Client: The target is flagellar protein FliT from Gallaecimonas: MTPPLKVQIDALARTLLASAKAREWLALARHDQTTAKLLDSLKPVPAELTAALANLKRAHQEAMALAEAEKQRLSGQINHVRDNQEGLRAYRQMEEIA

The starting nanobody, with both chains numbered sequentially, is: EVQLQASGGGFVQPGGSLRLSCAASGASWSIILMGWFRQAPGKEREFVSAILMDGPDSHYYADSVKGRFTISRDNSKNTVYLQMNSLRAEDTATYYCAWFDSDSGVSMALYWGQGTQVTVSS

The two are predicted to dock like this:
Amino acid sequence: MTPPLKVQIDALARTLLASAKAREWLALARHDQTTAKLLDSLKPVPAELTAALANLKRAHQEAMALAEAEKQRLSGQINHVRDNQEGLRAYRQMEEIA
Amino acid sequence: EVQLQASGGGFVQPGGSLRLSCAASGASWSIILMGWFRQAPGKEREFVSAILMDGPDSHYYADSVKGRFTISRDNSKNTVYLQMNSLRAEDTATYYCAWFDSDSGVSMALYWGQGTQVTVSS
Repeated sequence: MTPPLKVQIDALARTLLASAKAREWLALARHDQTTAKLLDSLKPVPAELTAALANLKRAHQEAMALAEAEKQRLSGQINHVRDNQEGLRAYRQMEEIA
Repeated sequence: EVQLQASGGGFVQPGGSLRLSCAASGASWSIILMGWFRQAPGKEREFVSAILMDGPDSHYYADSVKGRFTISRDNSKNTVYLQMNSLRAEDTATYYCAWFDSDSGVSMALYWGQGTQVTVSS
């Protein structure tokens, strides 16, 4: 026996958002896998769960947007480090010719 | 694997109170929801209460216990508590602790400890 499905769906929605807002990306990935397993178990989807599942979809989309925004921020930081190393490579090449 | 240890049951008169506790062990960072079910003799197991373990405080109650039972958590111990007030004869049952986690999502598999008996009688 499990908690009512509406409770499980609401809990997943809240947990997905909480993990993303806390930048706990490994936890978010695990909760995403649980979400996929739950959705696979609900085929066909009972009509009484439509609203709860729509809310879960919105939470999942928001969590993914937060993850993408963090990825973009980190990519920018990595590019700035790479730009500094391009100058270092140019300097090293000059030393090898001399 | 996560294991549950439920405790706090006993014998109490109508109108009395009991506090159940359930600790999860096995270092499960993936626990999403913990809660309580109960089963009276000759009846199907029914949902009592649950609480979100990861994220904001969100509490869930069966209608039959709203206003009388309060669920709470201590995340540092992966423990939930059920404060049962204004107990009635119909609350007599074996109370089981259960949880829902990320690794068990497909079956919604619950890890059941042994139940704790609550008996409400004059």

Consultant: The structures and binding effects are computed rather than measured, and may be mistaken.

Client: In the first round, would L33Y+S102Y be a gain or a loss for binding?

Consultant: A predicted loss. In the parent, the starting design, Leu33 in CDR1 rests on target Pro3 and Ala11, and Ser102 in CDR3 hydrogen-bonds to target His31 and Thr34. With tyrosines there, no reliable pose emerges. Either ring may be too bulky.

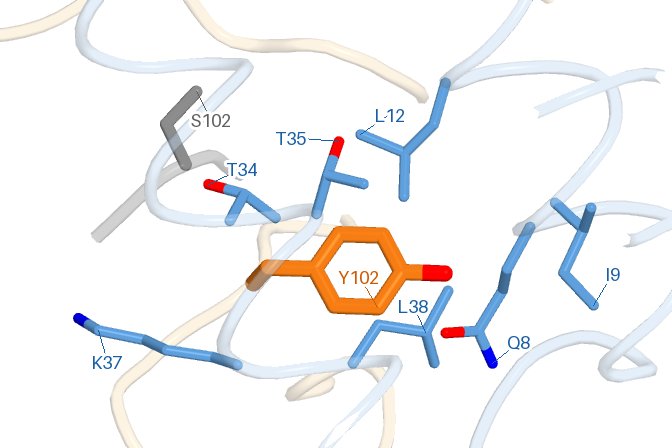
S102Y laid onto the parent's pose near target Leu12 and Thr34, with the old side chain gray, the new one orange and target residues blue. The close-ups each come from a single predicted structure, whose polar contacts are dashed; the text follows the consensus of the predictions, so the two can differ.

Client: Is the S30R variant a tighter or a looser binder than the parent?

Consultant: Tighter, as modelled. Ser30 in CDR1 only grazes target His31, whereas arginine lies against target Ala18 and forms a salt bridge with Glu24, which plausibly explains the gain. The pose shifts, adding backbone hydrogen bonds from CDR2 to target Arg14 but losing Ser102's bond to target Thr34. This becomes the parent.

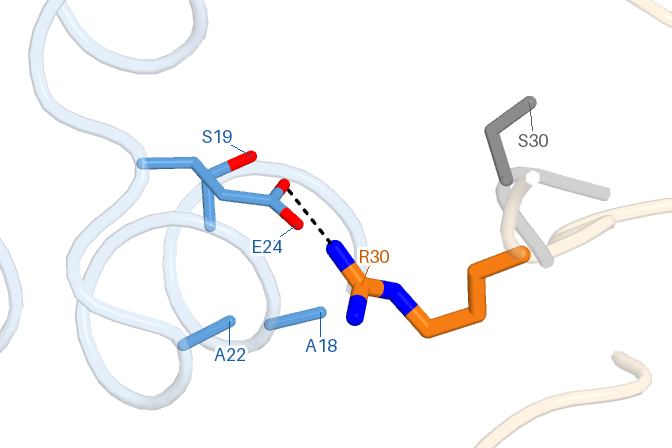
S30R beside target Ala18 and Glu24, with the old binder laid onto the new pose.

Client: Does L52K+D54G leave the target bound more firmly?

Consultant: No, far less firmly by prediction. In CDR2, Leu52 packs against target Ala11 and Arg14, and Asp54's backbone bonds to that arginine. The variant has no dependable pose. Lysine may repel target Arg14, or glycine may loosen the loop.

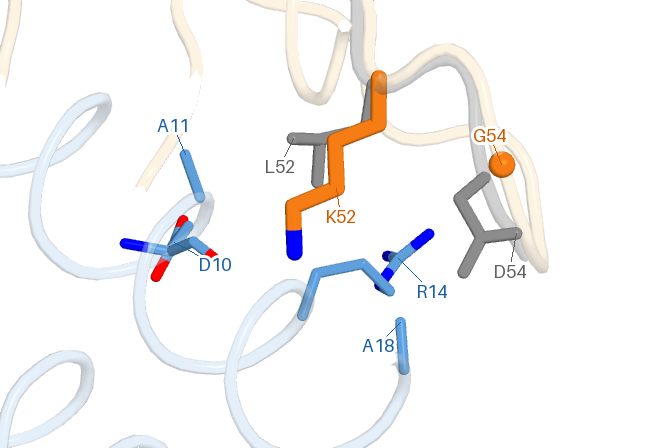
L52K+D54G laid onto the parent's pose near target Ala11 and Arg14.

Client: Describe how S102T+D103S binds compared with the parent.

Consultant: It is expected to bind about equally, so the parent stays. Threonine keeps Ser102's hydrogen bond to target Thr15, though not its backbone bond to target His31. Ser103 gives up Asp103's salt bridge to target Arg30 and hydrogen bond to His31, so these seem dispensable here.

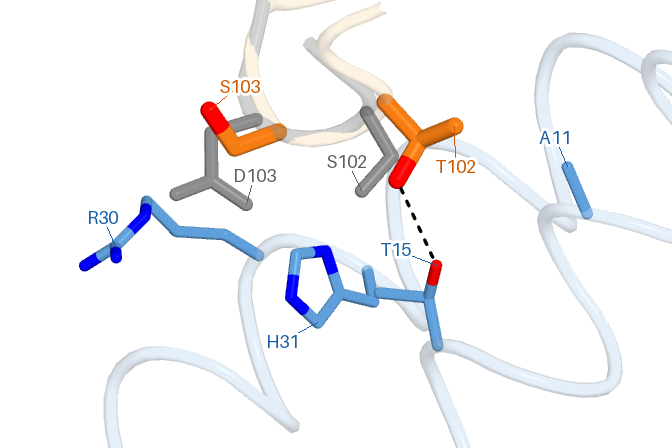
S102T+D103S with target Thr15, Arg30 and His31.

Client: Does binding get worse or better with L33M?

Consultant: Worse, the prediction says. Leucine and methionine both lean on target Val7, and Ser102 even gains a hydrogen bond to target His31, so the contacts don't explain the drop.

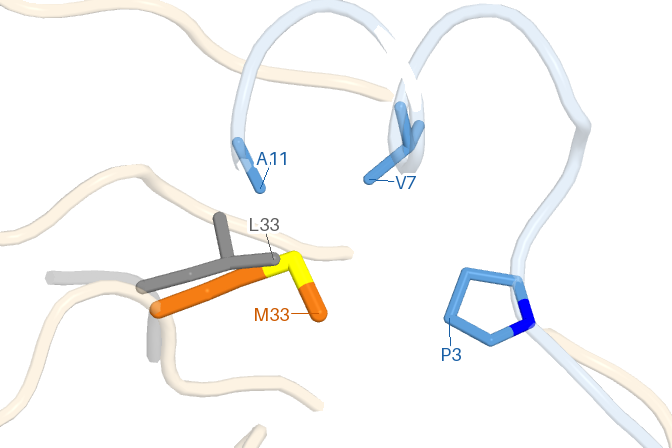
L33M with target Pro3, Val7 and Ala11.

Client: Would L52D+L110P be a gain or a loss?

Consultant: A large predicted loss, with no trustworthy pose. Aspartate puts a charge where Leu52 packs on target Ala11 and Arg14. Leu110 hardly reaches target Met1, but proline could distort CDR3, so either edit may be responsible.

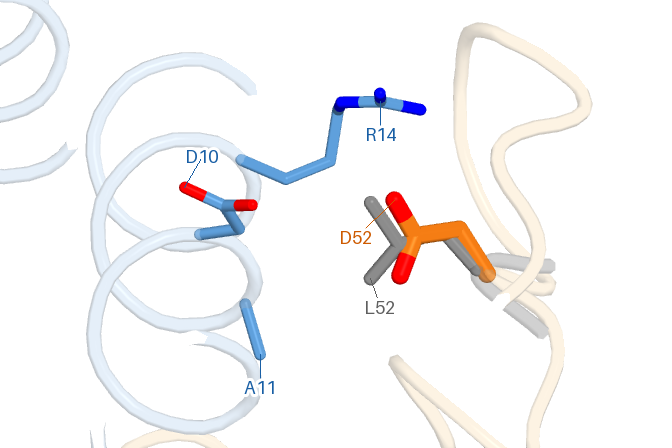
L52D laid onto the parent's pose near target Asp10, Ala11 and Arg14.

Client: Is D54R+V106G tighter or looser than the parent?

Consultant: Tighter in the prediction, and both edits carry forward. Arg54 trades the aspartate's backbone bond to target Arg14 for a salt bridge with target Glu24. Val106 only brushes target Lys37, while Gly106 hydrogen-bonds through its backbone to target Thr34, perhaps because glycine lets CDR3 come closer.

The pose shifts, settling binder Trp29 on target Ala27 and Arg30. The binder's Arg30 leaves target Ala18 and Glu24 and ends up near the target's like-charged Arg30. Neither edit can take the credit alone.

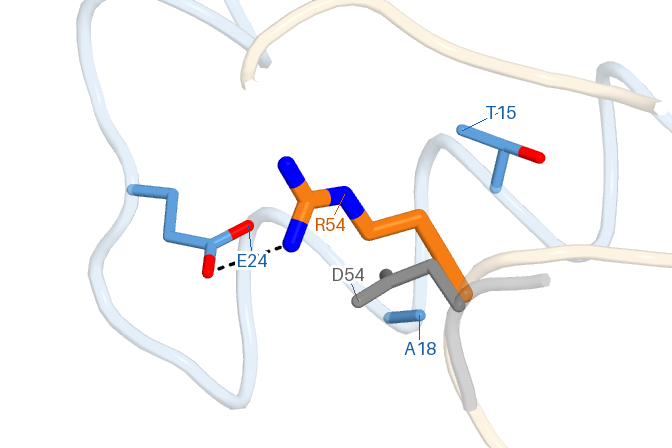
D54R near target Ala18 and Glu24, with the old binder laid onto the new pose.

Client: Does L52F hold the target more firmly than this parent?

Consultant: No, much less firmly, as computed. Phenylalanine keeps leucine's contacts with target Ala11 and Arg14 and adds Asp10, but the pose moves and binder Trp29 comes away from target Ala27 and Arg30. The ring may be too large to fit without displacing the binder.

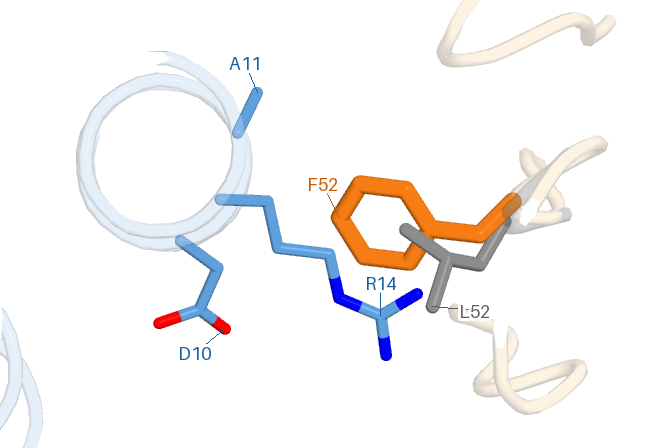
L52F near target Asp10, Ala11 and Arg14, with the old binder laid onto the new pose.

Client: How does F100Y bind compared with the parent?

Consultant: Far more weakly, by prediction. Phe100 in CDR3 covers target Thr2 and Pro3, while tyrosine keeps only Pro3. Despite new packing elsewhere, the backbone bonds from Gly105 and Gly106 to target Lys37 and Thr34 disappear, suggesting that the added hydroxyl unsettles the loop.

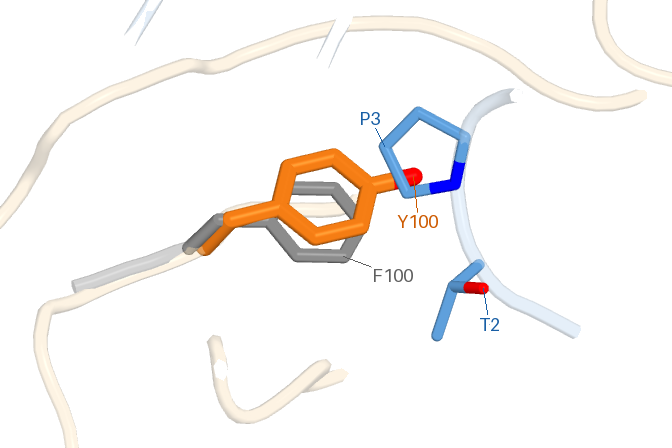
F100Y with target Thr2 and Pro3.

Client: Is binding worse or better with S104W?

Consultant: Most likely much worse, going by the model. Ser104 in CDR3 skims target Arg30, and tryptophan merely skims target Thr34. Meanwhile binder Trp29, Phe47 and Ser102 lose packing on target Ala27, Pro3 and His31, respectively. The bulk seems to disturb the fit without earning a firm contact.

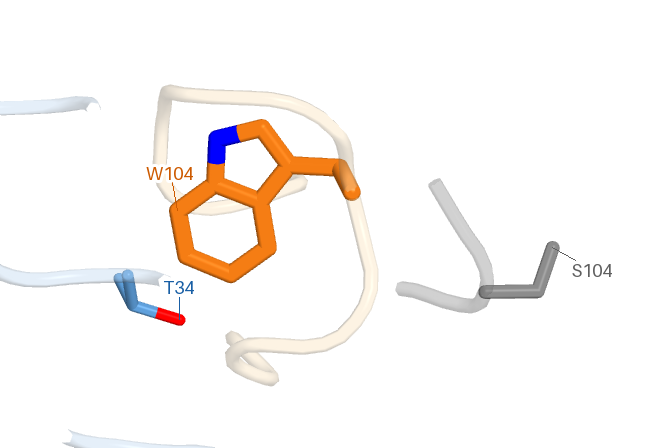
S104W near target Thr34, with the old binder laid onto the new pose.

Client: Would I32L+S107H be a gain or a loss?

Consultant: A large computed loss. Ile32 in CDR1 sits against target Ala11 and His31, and Ser107 in CDR3 lightly touches target Thr34 and Lys37. The variant finds no convincing pose. Altered branching or the larger histidine could spoil the fit.

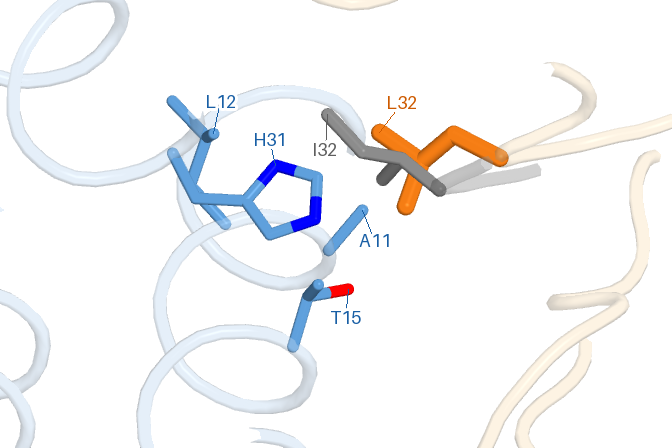
I32L with target Ala11, Leu12, Thr15 and His31.

Client: Is S58T+G105A a tighter or a looser binder?

Consultant: Tighter, as predicted, and it becomes the parent. In CDR2, Thr58 keeps serine's packing on target Arg14 but drops its hydrogen bond. Ala105 retains glycine's backbone bond to target Lys37. Binder Met108 gains packing on target Leu12, and Ser102 swaps packing on target His31 for a backbone bond to target Arg30. The added methyl groups may steady the loops, though their effects can't be separated.

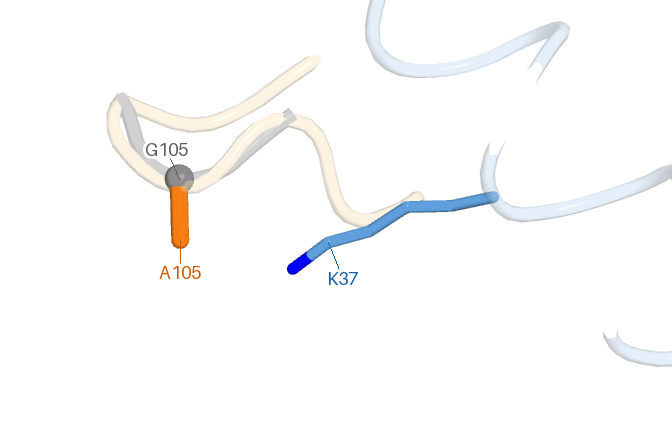
G105A with target Lys37.

Client: Does L52S+S104N leave the target bound more firmly?

Consultant: No, the model has it far less firmly bound. Leu52's packing on target Ala11 and Arg14 goes, as does Ser104's faint touch on target Arg30, and neither replacement makes a lasting contact. Binder Trp29 and Ile32 also lose target Leu26 and His31. Serine may be too small to replace leucine, though asparagine could contribute.

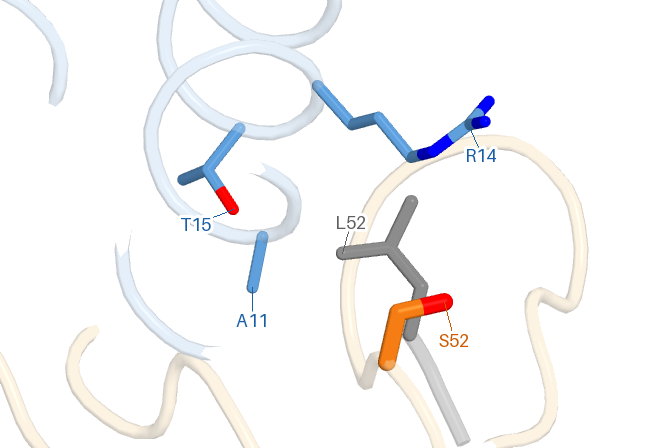
L52S with target Ala11, Arg14 and Thr15.

Client: Describe how R54L+D103E binds compared with the parent.

Consultant: It is predicted to bind more weakly. Leu54 packs on target Ala18 and Ser19 but cannot make arginine's salt bridge to Glu24. Glu103 loses Asp103's backbone bond to target Arg30 and scarcely touches it. The new packing apparently doesn't repay the lost polar contacts.

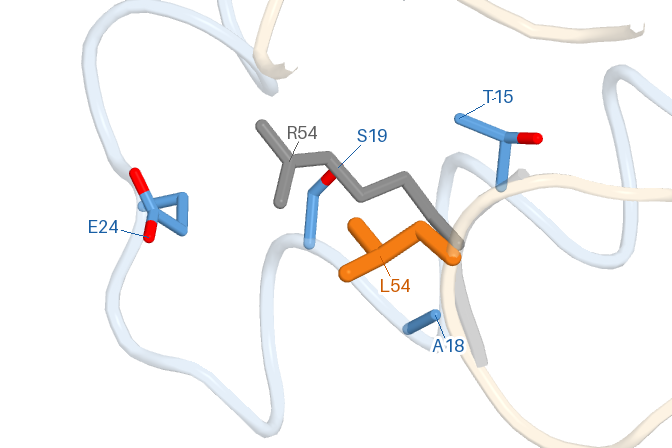
R54L with target Ala18, Ser19 and Glu24.

Client: Does binding get worse or better with D103F+L110Y?

Consultant: Much worse, in the prediction. Phe103 packs on target Arg30 in place of the backbone bond, and Tyr110 loses leucine's light touch on target Met1 and Thr2. The pose shifts and binder Trp29 leaves target Leu26 and Ala27, which may be the main cost.

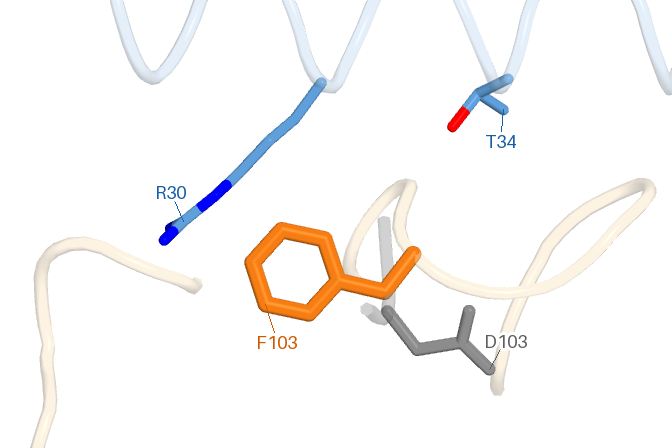
D103F with target Arg30 and Thr34.

Client: Would S102Y+S107R be a gain or a loss?

Consultant: A large predicted loss, without a credible pose. In the parent, Ser102 hydrogen-bonds to target Arg30, His31 and Thr34, and Ser107 to target Lys37. Tyrosine could crowd the first site, and arginine could repel the lysine.

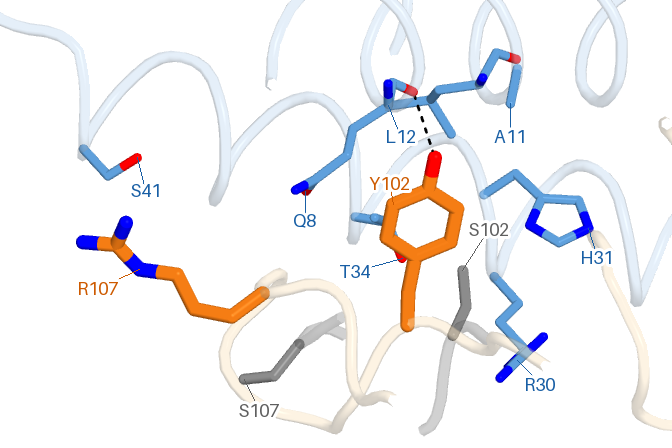
S102Y+S107R with target Arg30, His31 and Thr34.

Client: Which design comes out best overall?

Consultant: The one carrying S30R+D54R+S58T+G105A+V106G. It is predicted to bind far better than the start, with a confidently modelled interface: EVQLQASGGGFVQPGGSLRLSCAASGASWRIILMGWFRQAPGKEREFVSAILMRGPDTHYYADSVKGRFTISRDNSKNTVYLQMNSLRAEDTATYYCAWFDSDSAGSMALYWGQGTQVTVSS

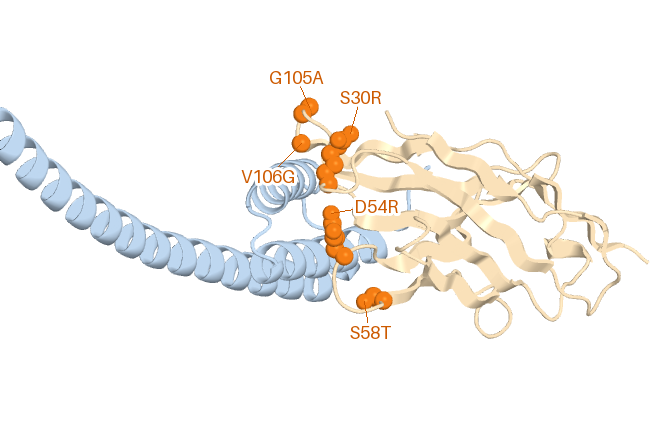
The final complex, with the target pale blue, the binder pale orange and side chains that differ from the start as orange spheres.

Client: What does this target want from a binder?

Consultant: The predictions favor broad hydrophobic cover. Binder Phe37, Phe47 and Phe100 cover the target's N-terminal end around Pro3. Ile32, Leu33 and Leu52 meet target Ala11, Tyr60 packs nearby and hydrogen-bonds to target Asp10, and Thr58 rests on target Arg14. Binder Trp29 lies on target Leu26, Ala27 and Arg30, and Met108 on target Gln8, Leu12 and Thr34.

They also favor an arginine within reach of target Glu24, supplied first by binder position 30 and then by 54. Small residues suit binder positions 102 to 107, where backbone and serine hydroxyls bond to the target helix from Arg30 to Lys37.

They argue against large aromatics in that stretch, tyrosine at binder position 100 and methionine at 33. Above all, they favor keeping Leu52: every variant replacing it is predicted to be far worse, though only phenylalanine is tried alone.